A tyrosine, set beside a proline on one helix, was the landmark of this site on bacterial ribose 5-phosphate isomerase B. The binder was a 91-residue miniprotein. All structures and binding effects here were computed, and experiments might show otherwise.

Target sequence: MGKKVVIGTDHLGLEMKNALVEHLRGKGHEVEDIGVHEDQPVDYPDIALELAERIARGEHERGILICGTGLGMAITANKVPGVRAASVSDPYAAERAIASNNAQVITMGALNTGPNVAKMLADIWLSNEFQGGGSARKVDKMNEIDARYREQRTS

Starting binder: SLLEELRDVMKEVAELIKDSDDKDAKYLRRMMRRYLDKFNRYEERGGDDDDDEEAEEIERMMRTILRFLYEQLQLLKEEKKDDKDDDDDDN

The predicted pose of the binder on its target:
């Protein structure tokens, strides 16, 4: 039931992050909170990078990133090799993000998402698993695209 | 039916949030309207027997939204029970 989750936010999502951490720990998840911990401005790509690296290294199974809209967090996290991040604002999207797309990271926006909705979106995503089957081949194509362009940069 | 159950739960949620204007309430109104419109349009097409994959996806979507709304309804009812009765100093 419980999963090992890492959660991070810029200063805009501080309140939502704190609510999510409390909620998810209450649900039995092992939650590592990488901040921010204070209402001080930070550059959201730095938070996204740290979280995405923990996912890519296998330190955590699932990650949650929050900023104003969640979009920049997803864009940045997806630049880390092996990471699939999806911005979710809808219960069905939250389910499909893991069940169909095997997203190890979801992102949400603090400016347009209340804490109760955020809790439930996370619950849906964390309570579901990648379904495999036909979806696995398509996820493999996503990973192949990522590997191809990463090889160009390191050659 | 599943859609009738969804309409009933949506009405209950709407009633509980009718005087609230926080982010959760605004989101719930918008989300419920969007999904209700989507499901009504699907029903108007007669449930589209030509596409078994679409029908399965719509049913999965209805079930996910219904579960989400039941959980929101439970949260909202609990919030109203905790409102003032135990924390007031007028006992």
């Amino acid at each position: 039931m419980g999963k090992k989750v890492v959660i991070g936010t810029d200063h805009l999502g501080l309140e939502m992050k704190n609510a999510l951490v409390e909620h998810l720990r209450g649900k039995g998840h092992e939650v590592e909170d990488i901040g921010v911990h204070e209402d001080q401005p930070v550059d959201y790509p730095d938070i996204a990078l740290e979280l995405a690296e923990r996912i890519a290294r296998g330190e955590h199974e699932r990650g949650i990133l929050i900023c104003g809209t969640g979009l920049g967090m997803a864009i940045t996290a997806n630049k880390v090799p092996g990471v699939r991040a999806a911005s979710v604002s809808d219960p069905y999207a939250a389910e499909r993000a893991i069940a169909s797309n095997n997203a190890q990271v979801i992102t949400m926006g603090a400016l347009n998402t209340g804490p109760n909705v955020a809790k439930m979106l996370a619950d849906i995503w964390l309570s579901n698993e990648f379904q495999g089957g036909g979806s696995a081949r398509k996820v493999d194509k996503m990973n192949e695209i990522d590997a191809r362009y990463r090889e160009q940069r390191t050659s | 039916s599943l859609l009738e159950e969804l309409r009933d739960v949506m009405k209950e949620v709407a009633e509980l949030i009718k005087d609230s204007d926080d982010k959760d309430a605004k989101y719930l109104r918008r989300m419920m309207r969007r999904y209700l419109d989507k499901f009504n349009r699907y029903e108007e097409r007669g449930g589209d027997d030509d596409d078994d994959e679409e029908a399965e996806e719509i049913e999965r979507m209805m079930r996910t939204i219904l579960r989400f709304l039941y959980e929101q309804l439970q949260l909202l009812k609990e919030e109203k029970k905790d409102d003032k009765d135990d924390d007031d100093d007028d006992n």

Below, residues numbered 89 or higher are the target's, and lower numbers are the binder's unless stated. Initially, binder helix 3 lay across Y92, P91, M120 and I124, while helix 2 made polar contacts around D90 and from A110 to V117. Each design was built on the best so far, the template.

## Design 1

Upon D49E/R67L, the complex was predicted to form about as readily. Loop position 49 made no lasting contact with either side chain, and R67 on helix 3 had only grazed N128, so there was probably little to lose. The template stayed.

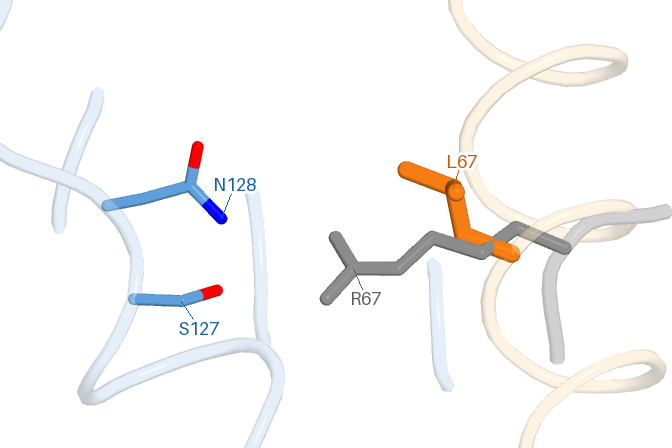
R67L near target S127 and N128, with the old side chain gray, the new one orange and target residues blue. Throughout, dashed lines are the polar contacts of just the one model drawn; only those that persist from model to model count as bonds in the text.

## Design 2

Put simply, Y27F/E57T/F68Y made the modelled binder stick less tightly. Without a hydroxyl, F27 lost the hydrogen bond to the S89 backbone, and the shorter T57 hardly reached Y92. Y68 kept the phenylalanine's contacts, though it brought a polar group to a greasy patch. Any of these could have contributed.

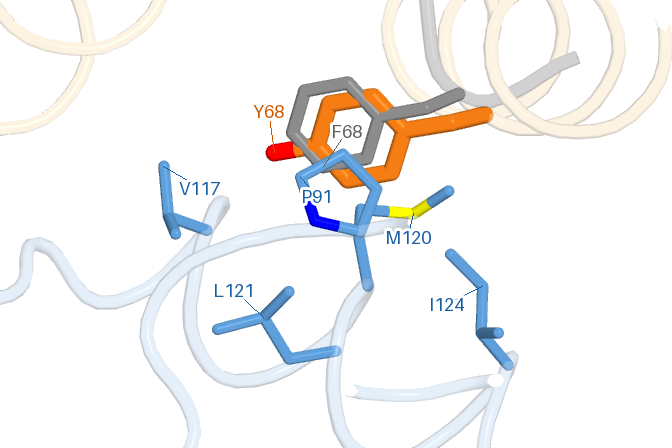
F68Y with target P91, V117, M120, L121 and I124.

## Design 3

Edited by R30Y/T64V, the binder was expected to bind more strongly. Valine is threonine's shape with a methyl replacing the hydroxyl, so it gave up a hydrogen bond to E95 but nestled against P91, Y92 and E95, plausibly suiting those rings better. Position 30 made no steady contact before or after, though nearby Y27 gained a hydrogen bond to D90 and M31 reached P91. Both swaps entered the template.

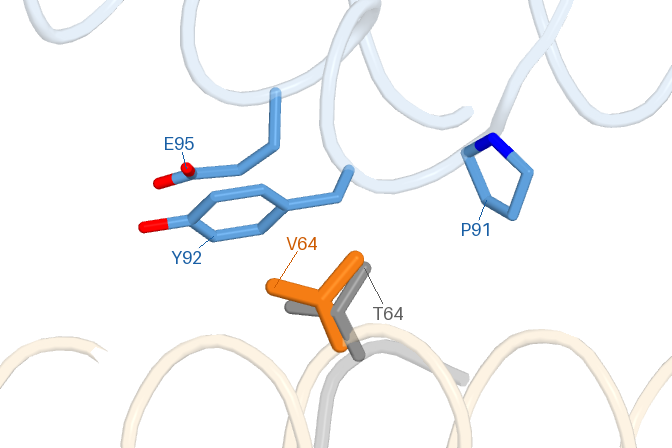
T64V with target P91, Y92 and E95.

## Design 4

The Y35N/M61Y variant engaged the target far less strongly than the template in the model. N35 abandoned D90, which the tyrosine had touched and hydrogen-bonded, and Y27 lost its bond there too. Y61 still met Y92, so the neglected aspartate was the more visible problem.

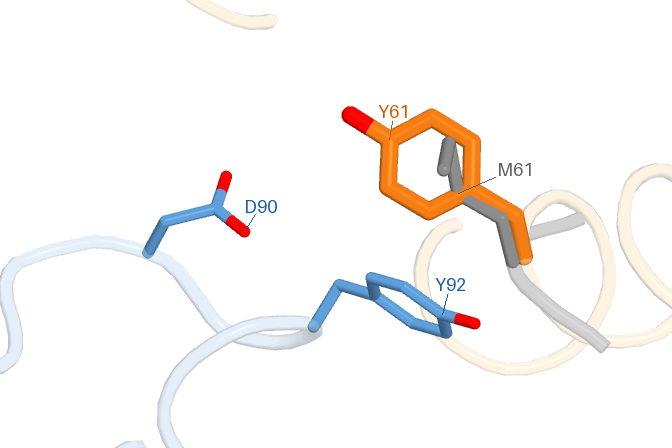
M61Y with target D90 and Y92.

## Design 5

The model suggested that E57D/M61L left affinity much lower. Aspartate, one carbon shorter, no longer reached Y92. L61 kept that contact, but a branched chain may fit the ring less comfortably than flexible methionine. Y27 also lost its bond to S89.

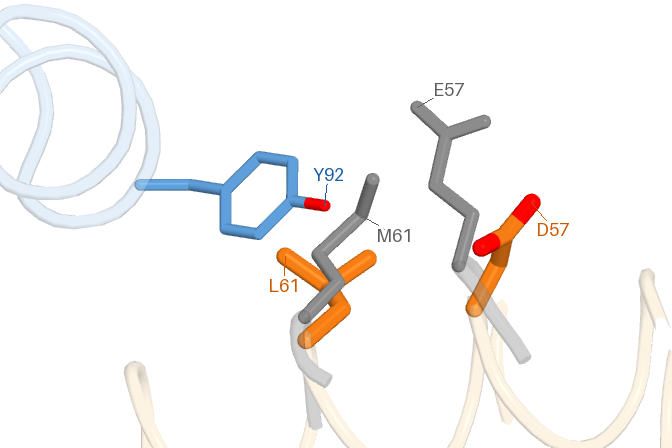
M61L and E57D with target Y92.

## Design 6

For K23V/D24Q/E57S, the prediction was a large loss of affinity. K23 had hydrogen-bonded to the A110 backbone, D24 to the backbone of N116 and V117, and E57 had rested on Y92. The variant could not be placed reliably, so I could only infer that those anchors mattered collectively.

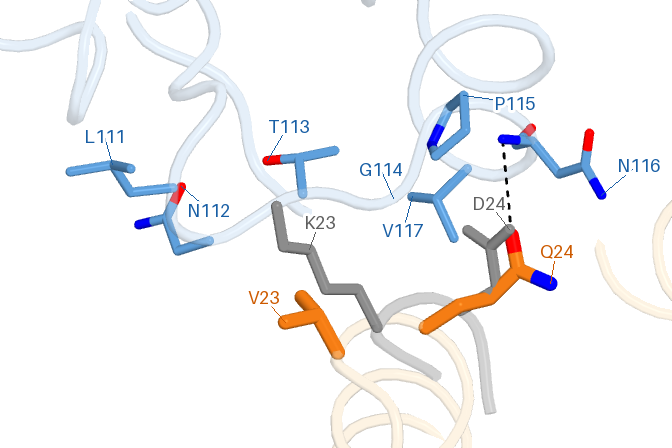
K23V and D24Q with the target stretch from L111 to V117.

## Design 7

Upon K23R/Y27F/R60K, the complex was predicted to form far less readily. The swaps looked conservative, yet R23 lost the A110 hydrogen bond, F27 lost those to S89 and D90, and K60 left Y92 while staying near the like-charged R96. Similar charge or shape apparently could not replace specific contacts.

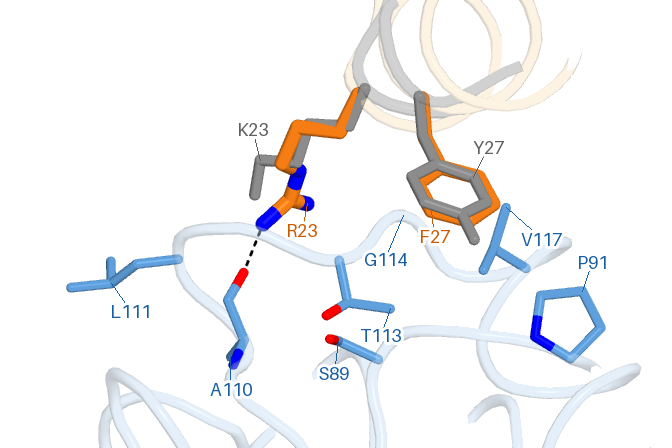
K23R and Y27F with target S89, P91, A110, T113 and V117.

## Design 8

In short, Q72L/L75V/D88P made the modelled binder stick more tightly. The contacts did not really explain it: L72 and V75 only brushed N116 and M120, less contact than their predecessors made, and loop residue P88 stayed clear of the target. K23 did gain contact with L111. All three swaps joined the template.

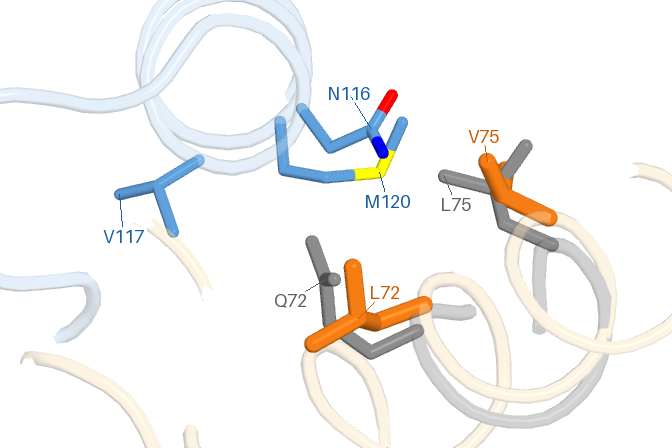
Q72L and L75V with target N116, V117 and M120.

## Design 9

With Y27D/E57S/V75I, the binder was expected to bind much less strongly. D27 found the G114 backbone but gave up S89 and D90, and S57 scarcely touched Y92. I75 leaned on M120, evidently too little to compensate.

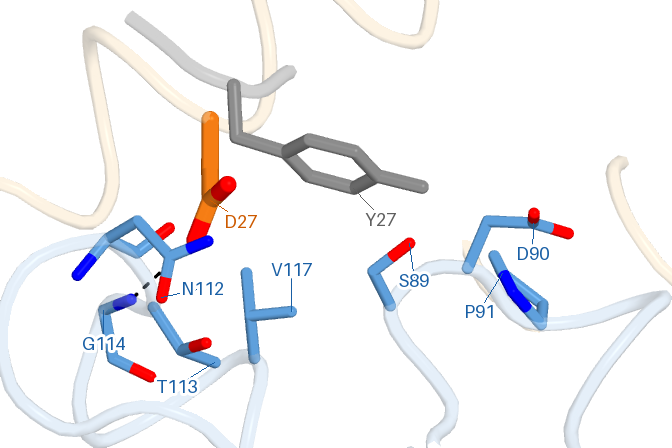
Y27D with target S89, D90, G114 and V117.

## Design 10

The R60V/F68I/V75L variant engaged the modelled target far less strongly than the template. V60 lost Y92 and R96, so relieving the charge repulsion also cost packing. I68 kept the ring's partners and L75 reached K119, but V64 and I65 came off P91, suggesting a loosened hydrophobic center.

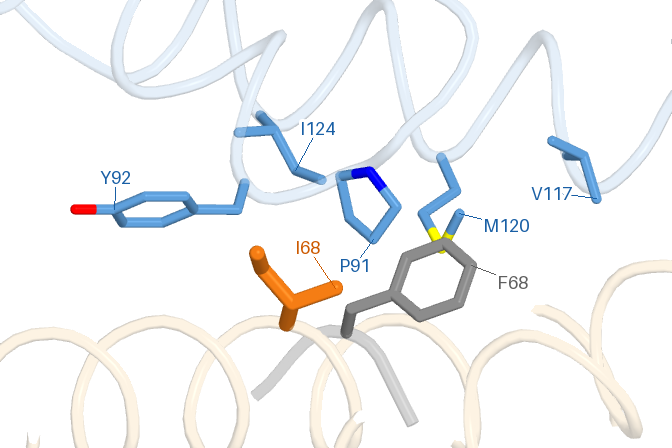
F68I with target P91, Y92, V117, M120 and I124.

## Design 11

The model suggested that E12Q/R67L left affinity about where it was. Position 12, on helix 1, had no steady contact either way, and R67 had merely skimmed S127. Both seemed peripheral, and the template was retained.

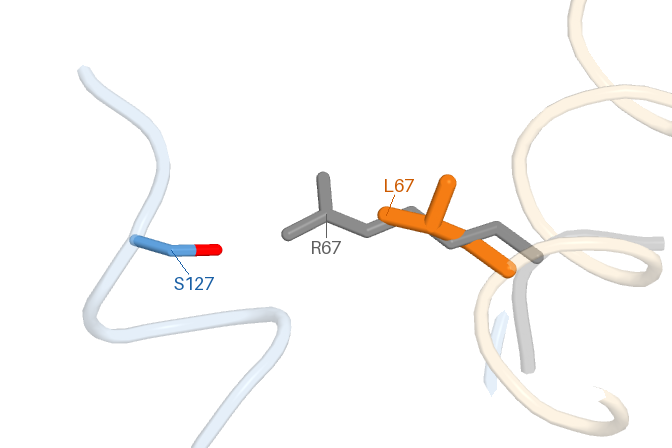
R67L near target S127.

## Design 12

For E57K/R67G/F68L, the prediction was a loss of affinity. K57 barely met Y92, and glycine at 67, out of contact, may have weakened the helix. L68 still touched P91, M120 and I124. E71 gained a salt bridge with the target's K27, but Y27 of the binder lost its bond to D90.

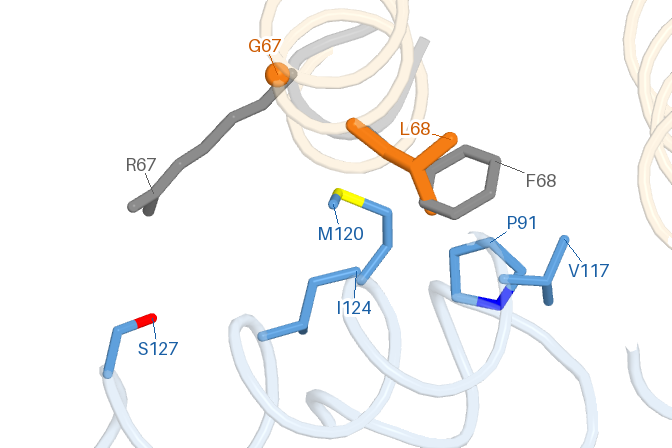
F68L and R67G with target P91, M120, I124 and S127.

## Design 13

Upon Y35A/D49E/R67L, the complex was predicted to form less readily. D49E/R67L had been neutral on an earlier template, which pointed to Y35A. Alanine could not reach D90, and the Y27 bond to D90 vanished as well, as did the contacts of M31 and I65 with P91.

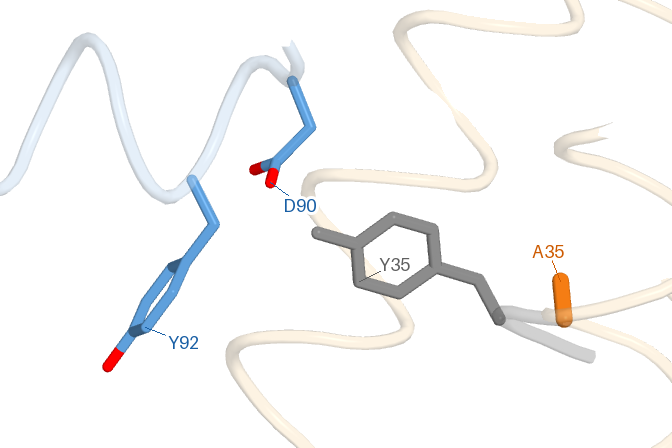
Y35A with target D90 and Y92.

## Design 14

Put simply, E57P/L72Q/E79Q made the modelled binder stick less tightly. Q72 gained a hydrogen bond to the N116 backbone, but Q79 lost the glutamate's bond to N116. P57 all but left Y92, and proline may also have strained helix 3.

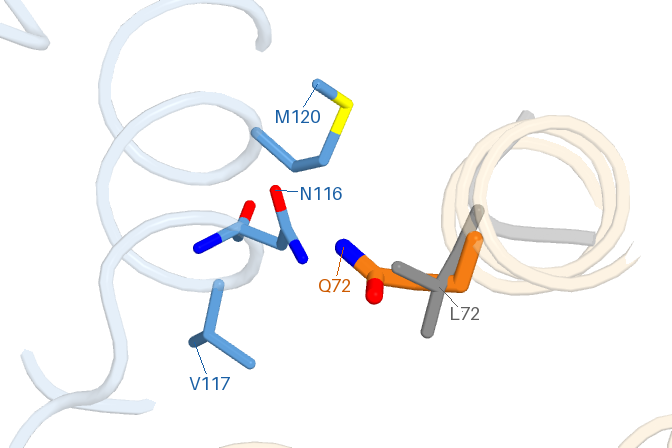
L72Q with target N116, V117 and M120.

## Design 15

Edited by K23R/R60P/L76F, the binder was expected to bind far less strongly. R23 bonded to the backbone of L111 instead of A110, while F76, like the leucine, only grazed N116. P60 lost Y92 and R96 and probably disturbed the helix.

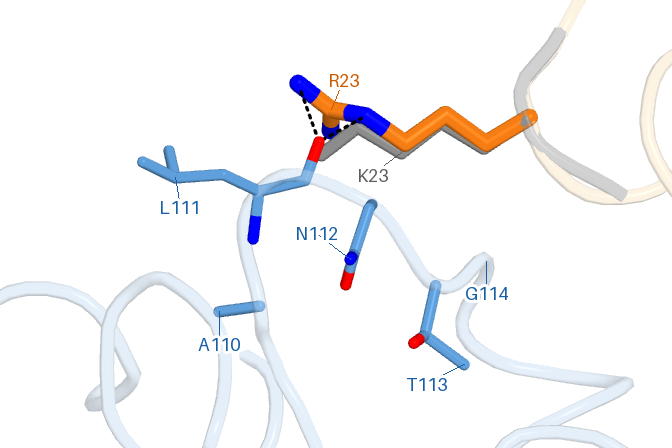
K23R with the target loop from A110 to G114.

## Design 16

The L72Q/L76I variant engaged the target less strongly than the template in the model. Glutamine again bonded to the N116 backbone, and I76 lost only a glancing contact. That hinted at a preference for leucine at 72, perhaps because a polar amide is costly to strip of water, though the swap was never tested alone.

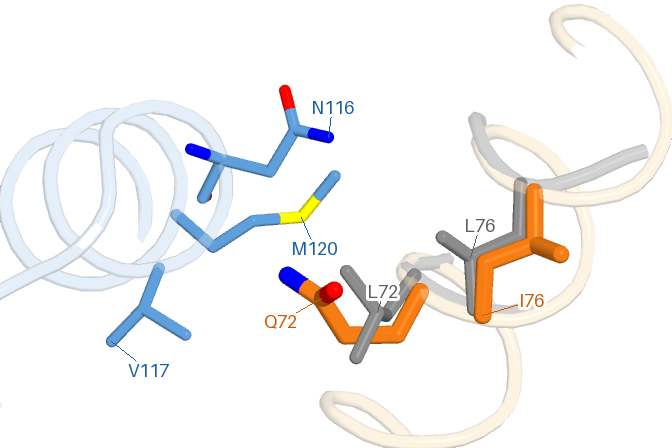
L72Q and L76I with target N116, V117 and M120.

## Design 17

The model suggested that Y35L/M61I left affinity much lower. L35 traded its hold on D90 for contact with P91, and I61 touched R96 as well as Y92. The binder shifted, separating Y27 from D90 and R60 from Y92 and R96, so the new contacts probably reflected a poorer fit.

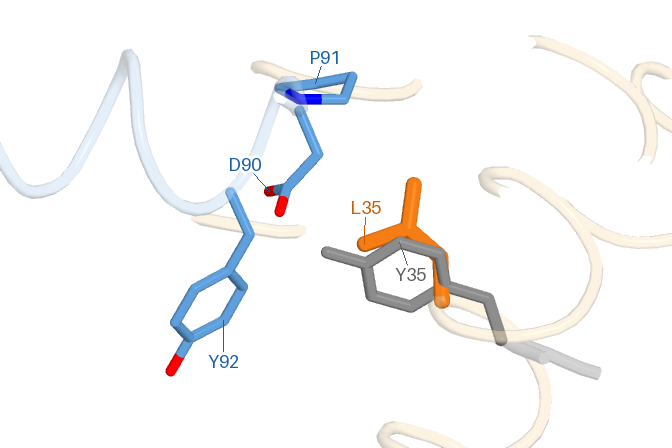
Y35L with target D90, P91 and Y92.

## What the target wants

The best binder was design 8, carrying R30Y/T64V/Q72L/L75V/D88P. It was predicted to bind far better than the start, with a confidently modelled interface.

Final binder: SLLEELRDVMKEVAELIKDSDDKDAKYLRYMMRRYLDKFNRYEERGGDDDDDEEAEEIERMMRVILRFLYELLQVLKEEKKDDKDDDPDDN

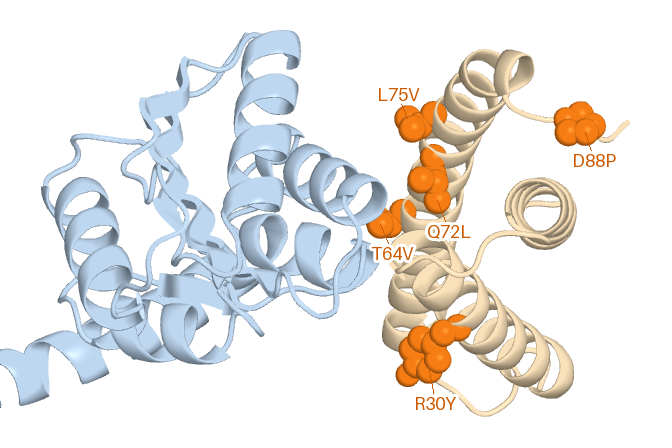
The final complex, with the target pale blue, the binder pale orange and side chains changed from the start as orange spheres.

The predictions favored a nonpolar center, with M31, V64, I65 and F68 around P91, and F68 extending to M120 and I124. Against Y92 they favored the long, flexible E57, R60 and M61. The polar edge called for tyrosines at 27 and 35 to hydrogen-bond D90, lysine at 23 for the A110 backbone, and acids at 24 and 79 around N116. Leucine looked preferable at 72, while 12, 49 and 67 tolerated mild swaps.

The predictions argued against removing either tyrosine hydroxyl, shortening the side chains around Y92, putting arginine at 23, or placing proline or glycine in helix 3. Because swaps always came in groups, these preferences remained inferences.